# Shaping a nanobody for a bacterial helix-turn-helix protein

Look first at a tryptophan on a loop near the beginning of our target, a bacterial helix-turn-helix domain protein. Our starting nanobody gathers around it, then reaches across helices where glutamates lie beside hydrophobic side chains. Every structure and every shift in binding here comes from computation rather than measurement.

The target: MAENWENRKTSPYMRPAEAAEYVRLSVSTLAQMRVEQRGPKYFKAGGRVLYRLSDLEEWVESRIYVGTGSSLPKGASN

The starting nanobody: QVQLQESGGGLVQAGGSLRLSCAASGTIPNFFGMGWYRQAPGKERELVASIFRSGRIKYADSVKGRFTISRDNAKNTVYLQMNSLKPEDTAVYYCAVVFLKRLDGLSIDVYWGQGTQVTVSS

Co-folded model of the target and the binder:
């Protein structure tokens, strides 16, 4: 019951609602990030916005080091 | 709070192998993944390997083909098998546990281990 890992394969592609839930943002925040050309990479297929799982995960990881030049990475103080 | 127990560091000759382990206690709300970072004297802490909640794995280019990250399916434990070690792999290795807190905007929390020294002699 206390499993932290996914027990089944996570979809490699996510619609905005799924992506927002995965990175724990609101759908509107994620959409605003797209308008402002910031946030996770996305693409369009048939006029619909999609996110790759790998792009979401790498975006999260890259934010661990924001603002830490030669110093240790900061925790969740932001 | 998450508690981390790291083990497996030490002194090894070049070409040798070490296996690091990191056990995280309990269920971690909003768990996102675990990984290994390292910091050599005078350098920034750098990613070595990550394994995400999804099972996807990422390696730093400098360790690809030599290091393997894995996890225990039943536990919050990750391993780093380090083969073909080189003197430039000498560093303090830190386990990291990443999780997300929902706030207005993204909030990323990282629990760092205390670090374990890996020294590779020529």
């Amino acid at each position: 019951m206390a499993e932290n890992w996914e027990n089944r394969k996570t979809s490699p592609y996510m619609r905005p609602a799924e992506a927002a839930e995965y990175v724990r943002l609101s759908v509107s925040t994620l959409a605003q990030m797209r308008v402002e050309q910031r946030g996770p990479k996305y693409f369009k297929a048939g006029g619909r916005v999609l996110y790759r799982l790998s792009d979401l995960e790498e975006w999260v990881e890259s934010r661990i080091y924001v603002g830490t030049g030669s110093s240790l990475p900061k925790g969740a103080s932001n | 709070q998450v508690q981390l127990q790291e083990s497996g560091g030490g002194l090894v000759q070049a070409g040798g192998s070490l296996r690091l382990s990191c056990a995280a206690s309990g269920t971690i709300p909003n768990f996102f993944g675990m990984g290994w970072y390292r910091q050599a004297p005078g350098k920034e802490r750098e990613l070595v390997a990550s394994i995400f909640r999804s099972g996807r794995i990422k390696y730093a280019d400098s360790v690809k083909g030599r290091f393997t990250i894995s996890r225990d399916n039943a536990k919050n434990t990750v391993y780093l098998q380090m083969n073909s070690l080189k003197p430039e792999d000498t560093a303090v290795y830190y386990c990291a546990v990443v999780f997300l807190k929902r706030l207005d905007g993204l909030s990323i929390d990282v629990y760092w281990g205390q670090g374990t020294q890996v020294t590779v002699s020529s």

Numbering runs sequentially along each chain, without an antibody scheme. Each candidate is built on the working design, our best so far, and compared with it.

## 1. G26A+S54K+R56Y

In the binder's CDR2, S54 hydrogen-bonds to target E57 and touches L53, while R56 forms salt bridges with target E57 and E58. G26, in CDR1, has no steady partner. The predicted binding outlook for G26A+S54K+R56Y is negative, so we keep the start.

The pose shifts, with K54 against target Y22 and L53, and Y56 merely resting on E57. Losing polar bonds to the glutamates is the likely cost.

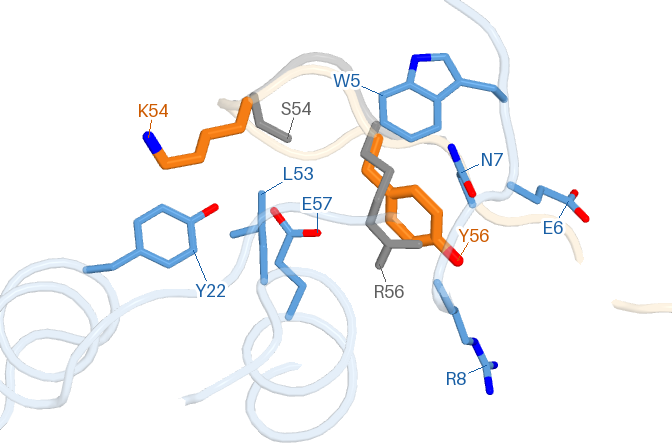
S54K and R56Y near target Y22, L53 and E57, with the old binder laid onto the new pose, old side chains gray, new ones orange and target residues blue. Here and below, any dashes link polar atoms that lie close in one sampled model; the text follows the consensus of the predictions, so the two can differ.

## 2. F32Q+L106F

F32, in CDR1, sits against target Y22, E57 and V60, and L106, in CDR3, against target L25 and W59. In silico, this variant's affinity falls far below the working design's.

No reliable pose emerges. Glutamine may be too polar to replace the ring, or phenylalanine too bulky to replace the leucine; we can't separate the two.

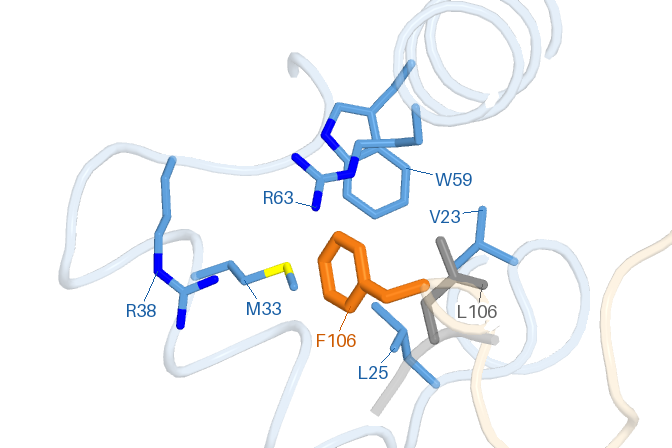
L106F among target L25, W59 and R63.

## 3. R56K+L100I+G105L

Binder R56 pairs with target E57 and E58. In CDR3, L100 lies on target V23 and R24, and G105 grazes L25. With these changes, the nanobody is predicted to end up binding far worse.

The complex is too uncertain to read. Lysine shortens the charge's reach, isoleucine alters the shape, and losing glycine restricts the loop; any of them might contribute.

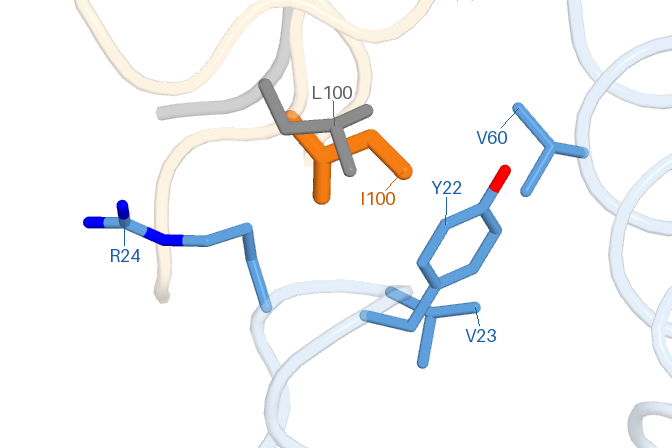
L100I beside target V23, R24 and V60.

## 4. T27Y+V98I

T27, in CDR1, makes no lasting contact, while V98, in CDR3, touches target I64. Were the binder to take on T27Y+V98I, we would expect essentially no change in binding, and the working design stands.

Y27 reaches target A2 and E3, apparently to little effect. I98 still meets I64, which seems to accept a slightly larger hydrophobic partner.

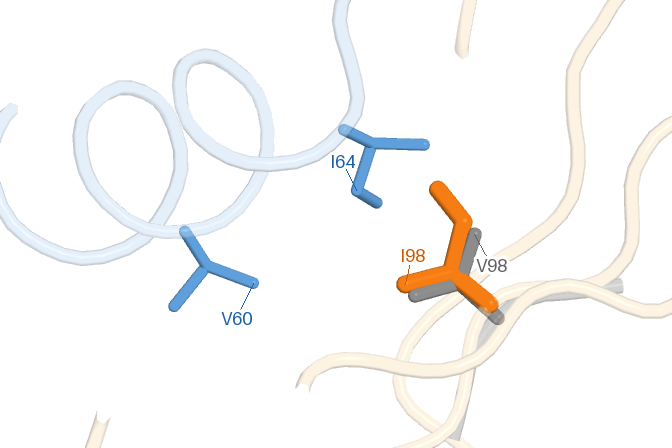
V98I beside target V60 and I64.

## 5. N30Q+F32I

Both changes fall in CDR1, where N30 hydrogen-bonds to target R24 and F32 lies among target Y22, E57 and V60. The computed outlook for binding is strongly negative.

We get no trustworthy pose. Isoleucine keeps position 32 hydrophobic, so perhaps the flat ring itself matters, although the longer amide at 30 could share the blame.

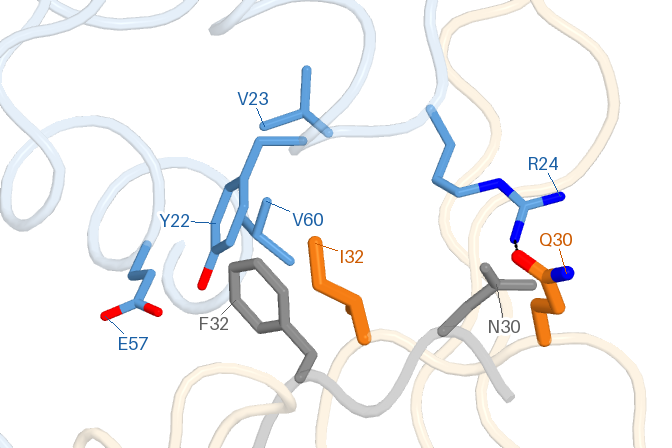
N30Q and F32I near target Y22, R24, E57 and V60.

## 6. R53Q+L103G

R53, in CDR2, holds target E6 through a salt bridge and a backbone hydrogen bond. L103, in CDR3, has no regular partner. In silico, affinity improves, and R53Q+L103G enters the working design.

The binder shifts. Q53 bonds backbone to backbone with target R8 and leans on Y22, G103 brushes target R24 and L25, and binder L100 gains target V60. Better seating may outweigh the lost salt bridge, but we can't credit either change alone.

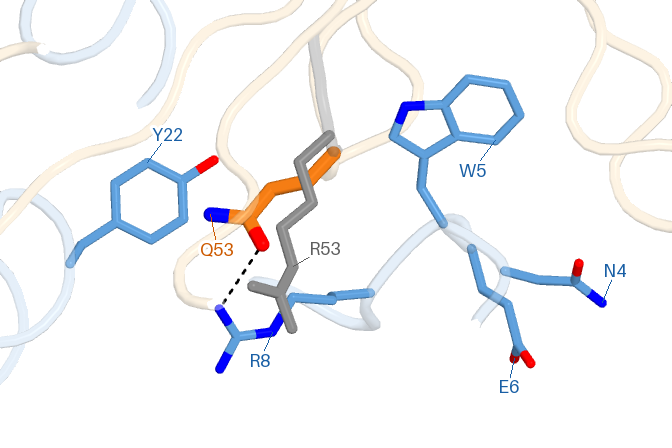
R53Q near target E6, R8 and Y22.

## 7. G26Q+F32N

Binder G26 now skims target A2 and E3, while F32 keeps its place on Y22, E57 and V60. As for G26Q+F32N, the modelled binder ends up binding much worse.

It can't be placed with confidence. The likelier cause is asparagine, a small polar substitute for a broad hydrophobic ring.

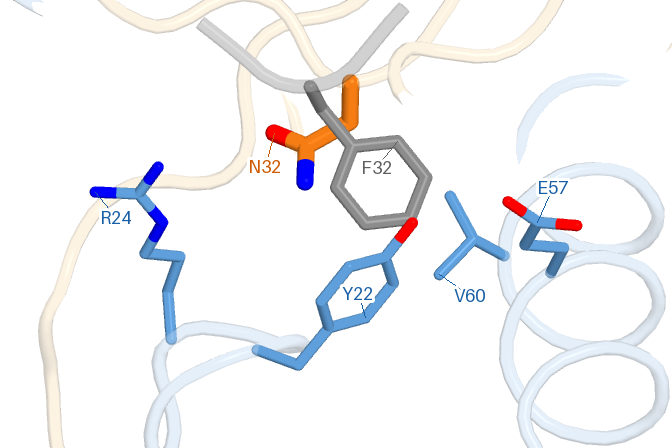
F32N among target Y22, E57 and V60.

## 8. F31L+F52R

F31, in CDR1, touches our opening tryptophan, target W5. F52, in CDR2, lies across target E57 and E61. Were the binder to adopt both changes, the predicted result would be weaker binding.

L31 still touches W5, and R52 even forms salt bridges with both glutamates. But binder R56 loses its bridge to target E58, and F32 loses target Y22. The new charge pairs seem not to repay the disturbance around them.

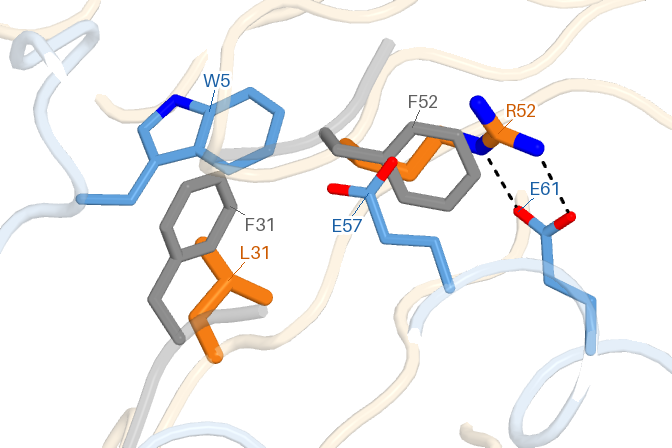
F31L and F52R with target W5, E57 and E61.

## 9. F32A+L106S

Here two binder side chains shrink: F32, on target Y22, E57 and V60, and L106, now on target W59, V60 and R63. The predicted binding outlook is sharply negative.

A32 holds nothing steadily, and S106 only grazes R63. The pose moves, and binder S50 loses its hydrogen bond to target E61. Stripping hydrophobic bulk from around V60 probably unseats the nanobody.

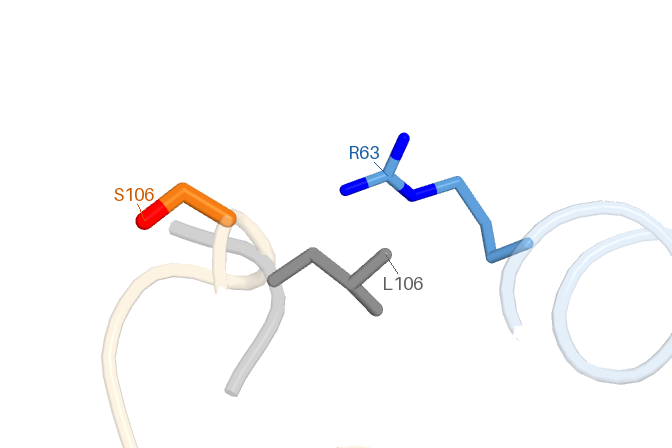
L106S near target R63, with the old binder laid onto the new pose.

## 10. F32I+V98N

Binder F32 covers target Y22, E57 and V60, and V98 rests on target I64. In silico, this variant's affinity drops steeply against the working design's.

There is no dependable pose to inspect. Both candidates carrying F32I fare badly, which casts suspicion on it, though a polar asparagine beside I64 may also hurt.

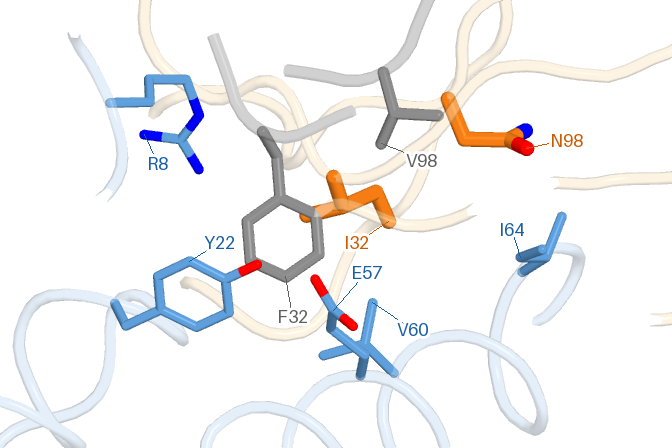
F32I and V98N near target Y22, E57, V60 and I64.

## 11. F52R+G105T+L106Y

Binder F52 spans target E57 and E61, G105 brushes L25, and L106 nestles against W59, V60 and R63. With this trio, the binder is expected to end up binding far worse.

R52 again bridges to both glutamates, and binder R56 again loses target E58, suggesting that the neighboring arginines interfere. T105 has no steady contact. Y106 keeps W59 and R63 but loses V60, so a ring may fit less well there than leucine.

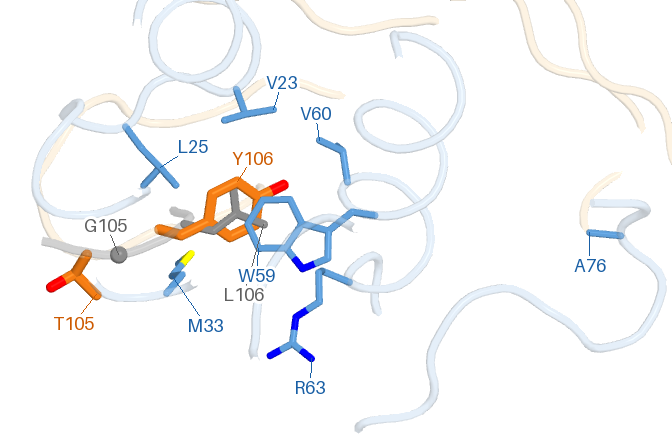
G105T and L106Y near target L25, W59, V60 and R63.

## 12. F31Y+Q53S+R102P

Binder F31 touches target W5, and Q53 engages target R8 and Y22. R102, in CDR3, pairs with target E21 but sits near the like charge of R24. Were the binder to take these changes, predicted binding would stay about level, so we leave them behind.

Y31 keeps W5, S53 just reaches Y22, and P102 grazes R24. Relief from repulsion may offset the lost contacts, or those contacts may count for little.

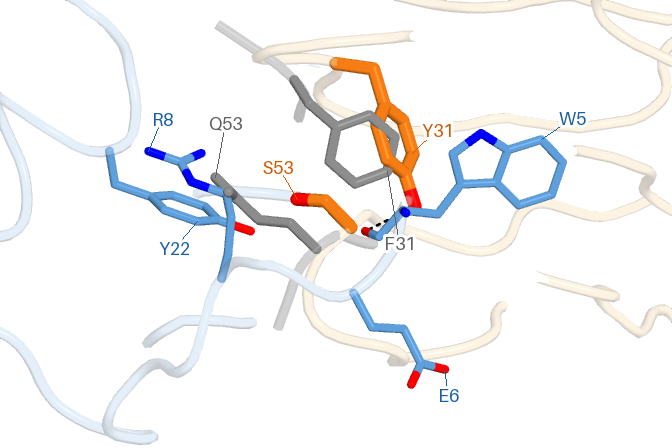
F31Y and Q53S near target W5, R8 and Y22.

## 13. G26D+K58R

Binder G26 lightly touches target A2 and E3. K58, in CDR2, lies along target E58 and forms a salt bridge with E61. The computed binding outlook is positive, and we carry both changes forward.

The pose shifts, yet R58 keeps the same partners and D26 has no steady one, so the contacts don't explain the gain. Arginine's broader charged group might suit these glutamates better.

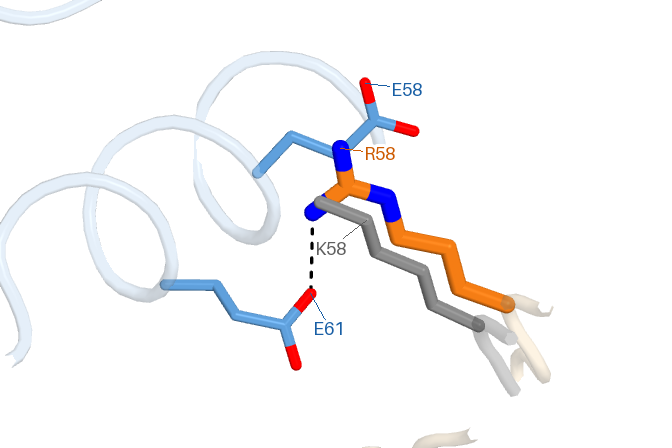
K58R beside target E58 and E61.

## 14. P29D+N30G

Back in CDR1, P29 has no stable contact, and N30 now only brushes target R24. In silico, affinity is on par with the working design, which stays as it is.

Neither D29 nor G30 settles against the target, suggesting that this stretch contributes little directly.

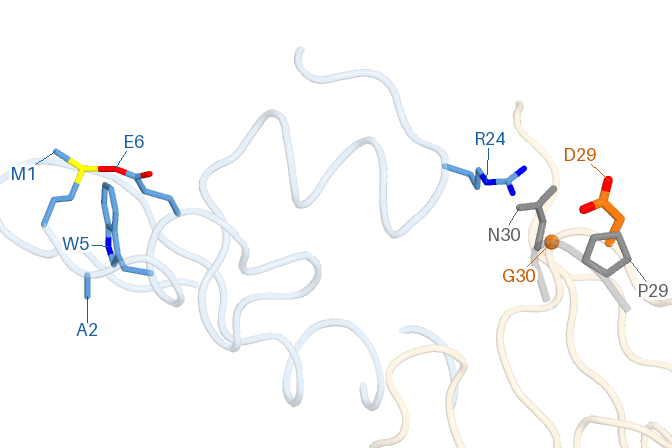
P29D and N30G with target A2, W5 and R24.

## 15. P29D+G33S+G105T

Neither P29 nor G33, in CDR1, holds the target, while G105, in CDR3, skims target L25. As for this candidate, it ends up with better predicted binding and becomes the working design.

D29 and S33 find no steady partners, and T105 still only skims L25. Nearby, though, binder G103 gains a backbone-to-backbone hydrogen bond with target R24. Replacing glycines may steady the loops, but no single change is isolated.

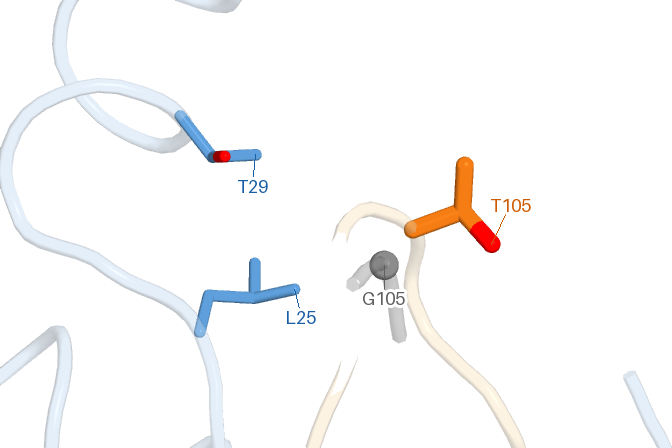
G105T near target L25 and T29.

## 16. G55T+L100V

G55, in CDR2, grazes target K9, and L100, in CDR3, touches target V23, R24 and V60. Were the binder to take on G55T+L100V, we would expect much the same binding, so neither is kept.

T55 has no lasting contact. The shorter V100 retains V23 and R24 but loses V60, which binder I108 picks up, perhaps in compensation.

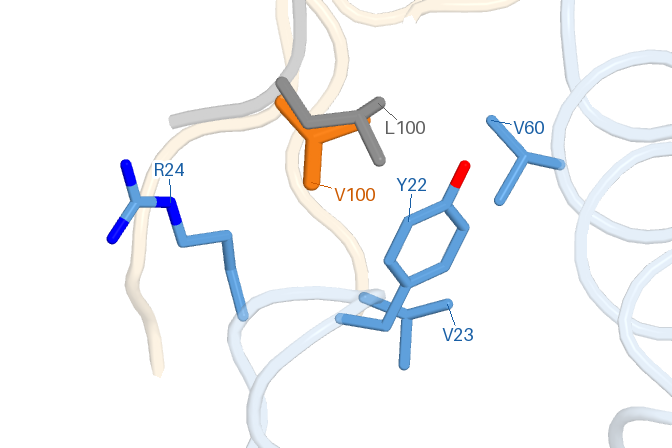
L100V beside target V23, R24 and V60.

## 17. F32Y+F52I+S107I

Binder F32 meets target Y22, E57 and V60, and F52 covers target E57 and E61. S107, in CDR3, has no steady partner. The predicted binding outlook is negative, and the working design stands.

In a shifted pose, Y32 keeps Y22 and V60 and hydrogen-bonds to E61, while I107 stays unengaged. I52 reaches only E57, and binder L47 and S50 both let go of E61. The new bond probably cannot make up for those losses.

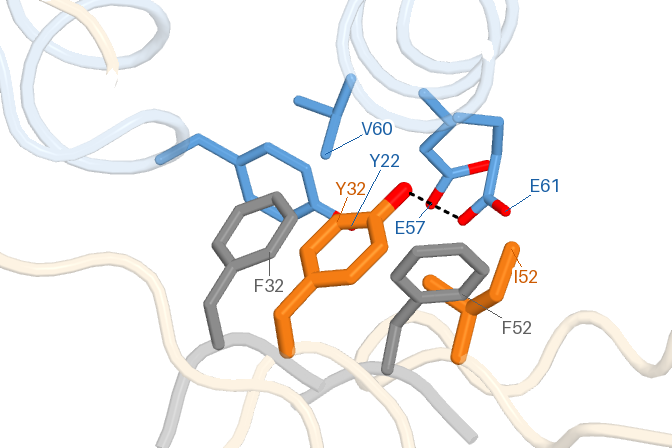
F32Y and F52I among target Y22, E57, V60 and E61.

## What this target wants

Our best design is candidate 15, carrying G26D+P29D+G33S+R53Q+K58R+L103G+G105T. It is predicted to bind far better than the start, with a confidently modelled interface.

Its sequence: QVQLQESGGGLVQAGGSLRLSCAASDTIDNFFSMGWYRQAPGKERELVASIFQSGRIRYADSVKGRFTISRDNAKNTVYLQMNSLKPEDTAVYYCAVVFLKRGDTLSIDVYWGQGTQVTVSS

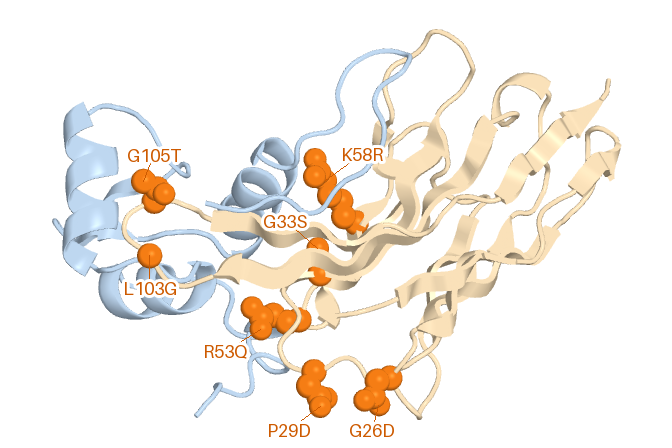
The whole final complex, with the target pale blue, the binder pale orange and side chains that differ from the start as orange spheres.

The predictions favor phenylalanine at binder position 32, against target Y22, E57 and V60. Every candidate without a ring there fares far worse, and the one with tyrosine declines less, though each carries other changes. Alongside it, they favor aliphatic side chains at binder 98, 100, 106, 108 and 110, covering target V23, W59, V60 and I64. Modest size differences appear tolerable at 98 and 100, while 106 does best as leucine.

For target E57, E58 and E61, they favor phenylalanine at binder 52, hydrogen-bonding serines at 50 and 54, and arginines at 56 and 58. At the rim, the favored combination includes glutamine at 53, against target W5 and Y22, and glycine at 103, whose backbone meets target R24.

On this computed evidence, avoid removing the ring at 32, making 106 aromatic or small and polar, or giving up the polar bonds at 54 and 56. And be wary of arginine at 52, however inviting the glutamates look: each time it gains salt bridges, its neighbor loses one.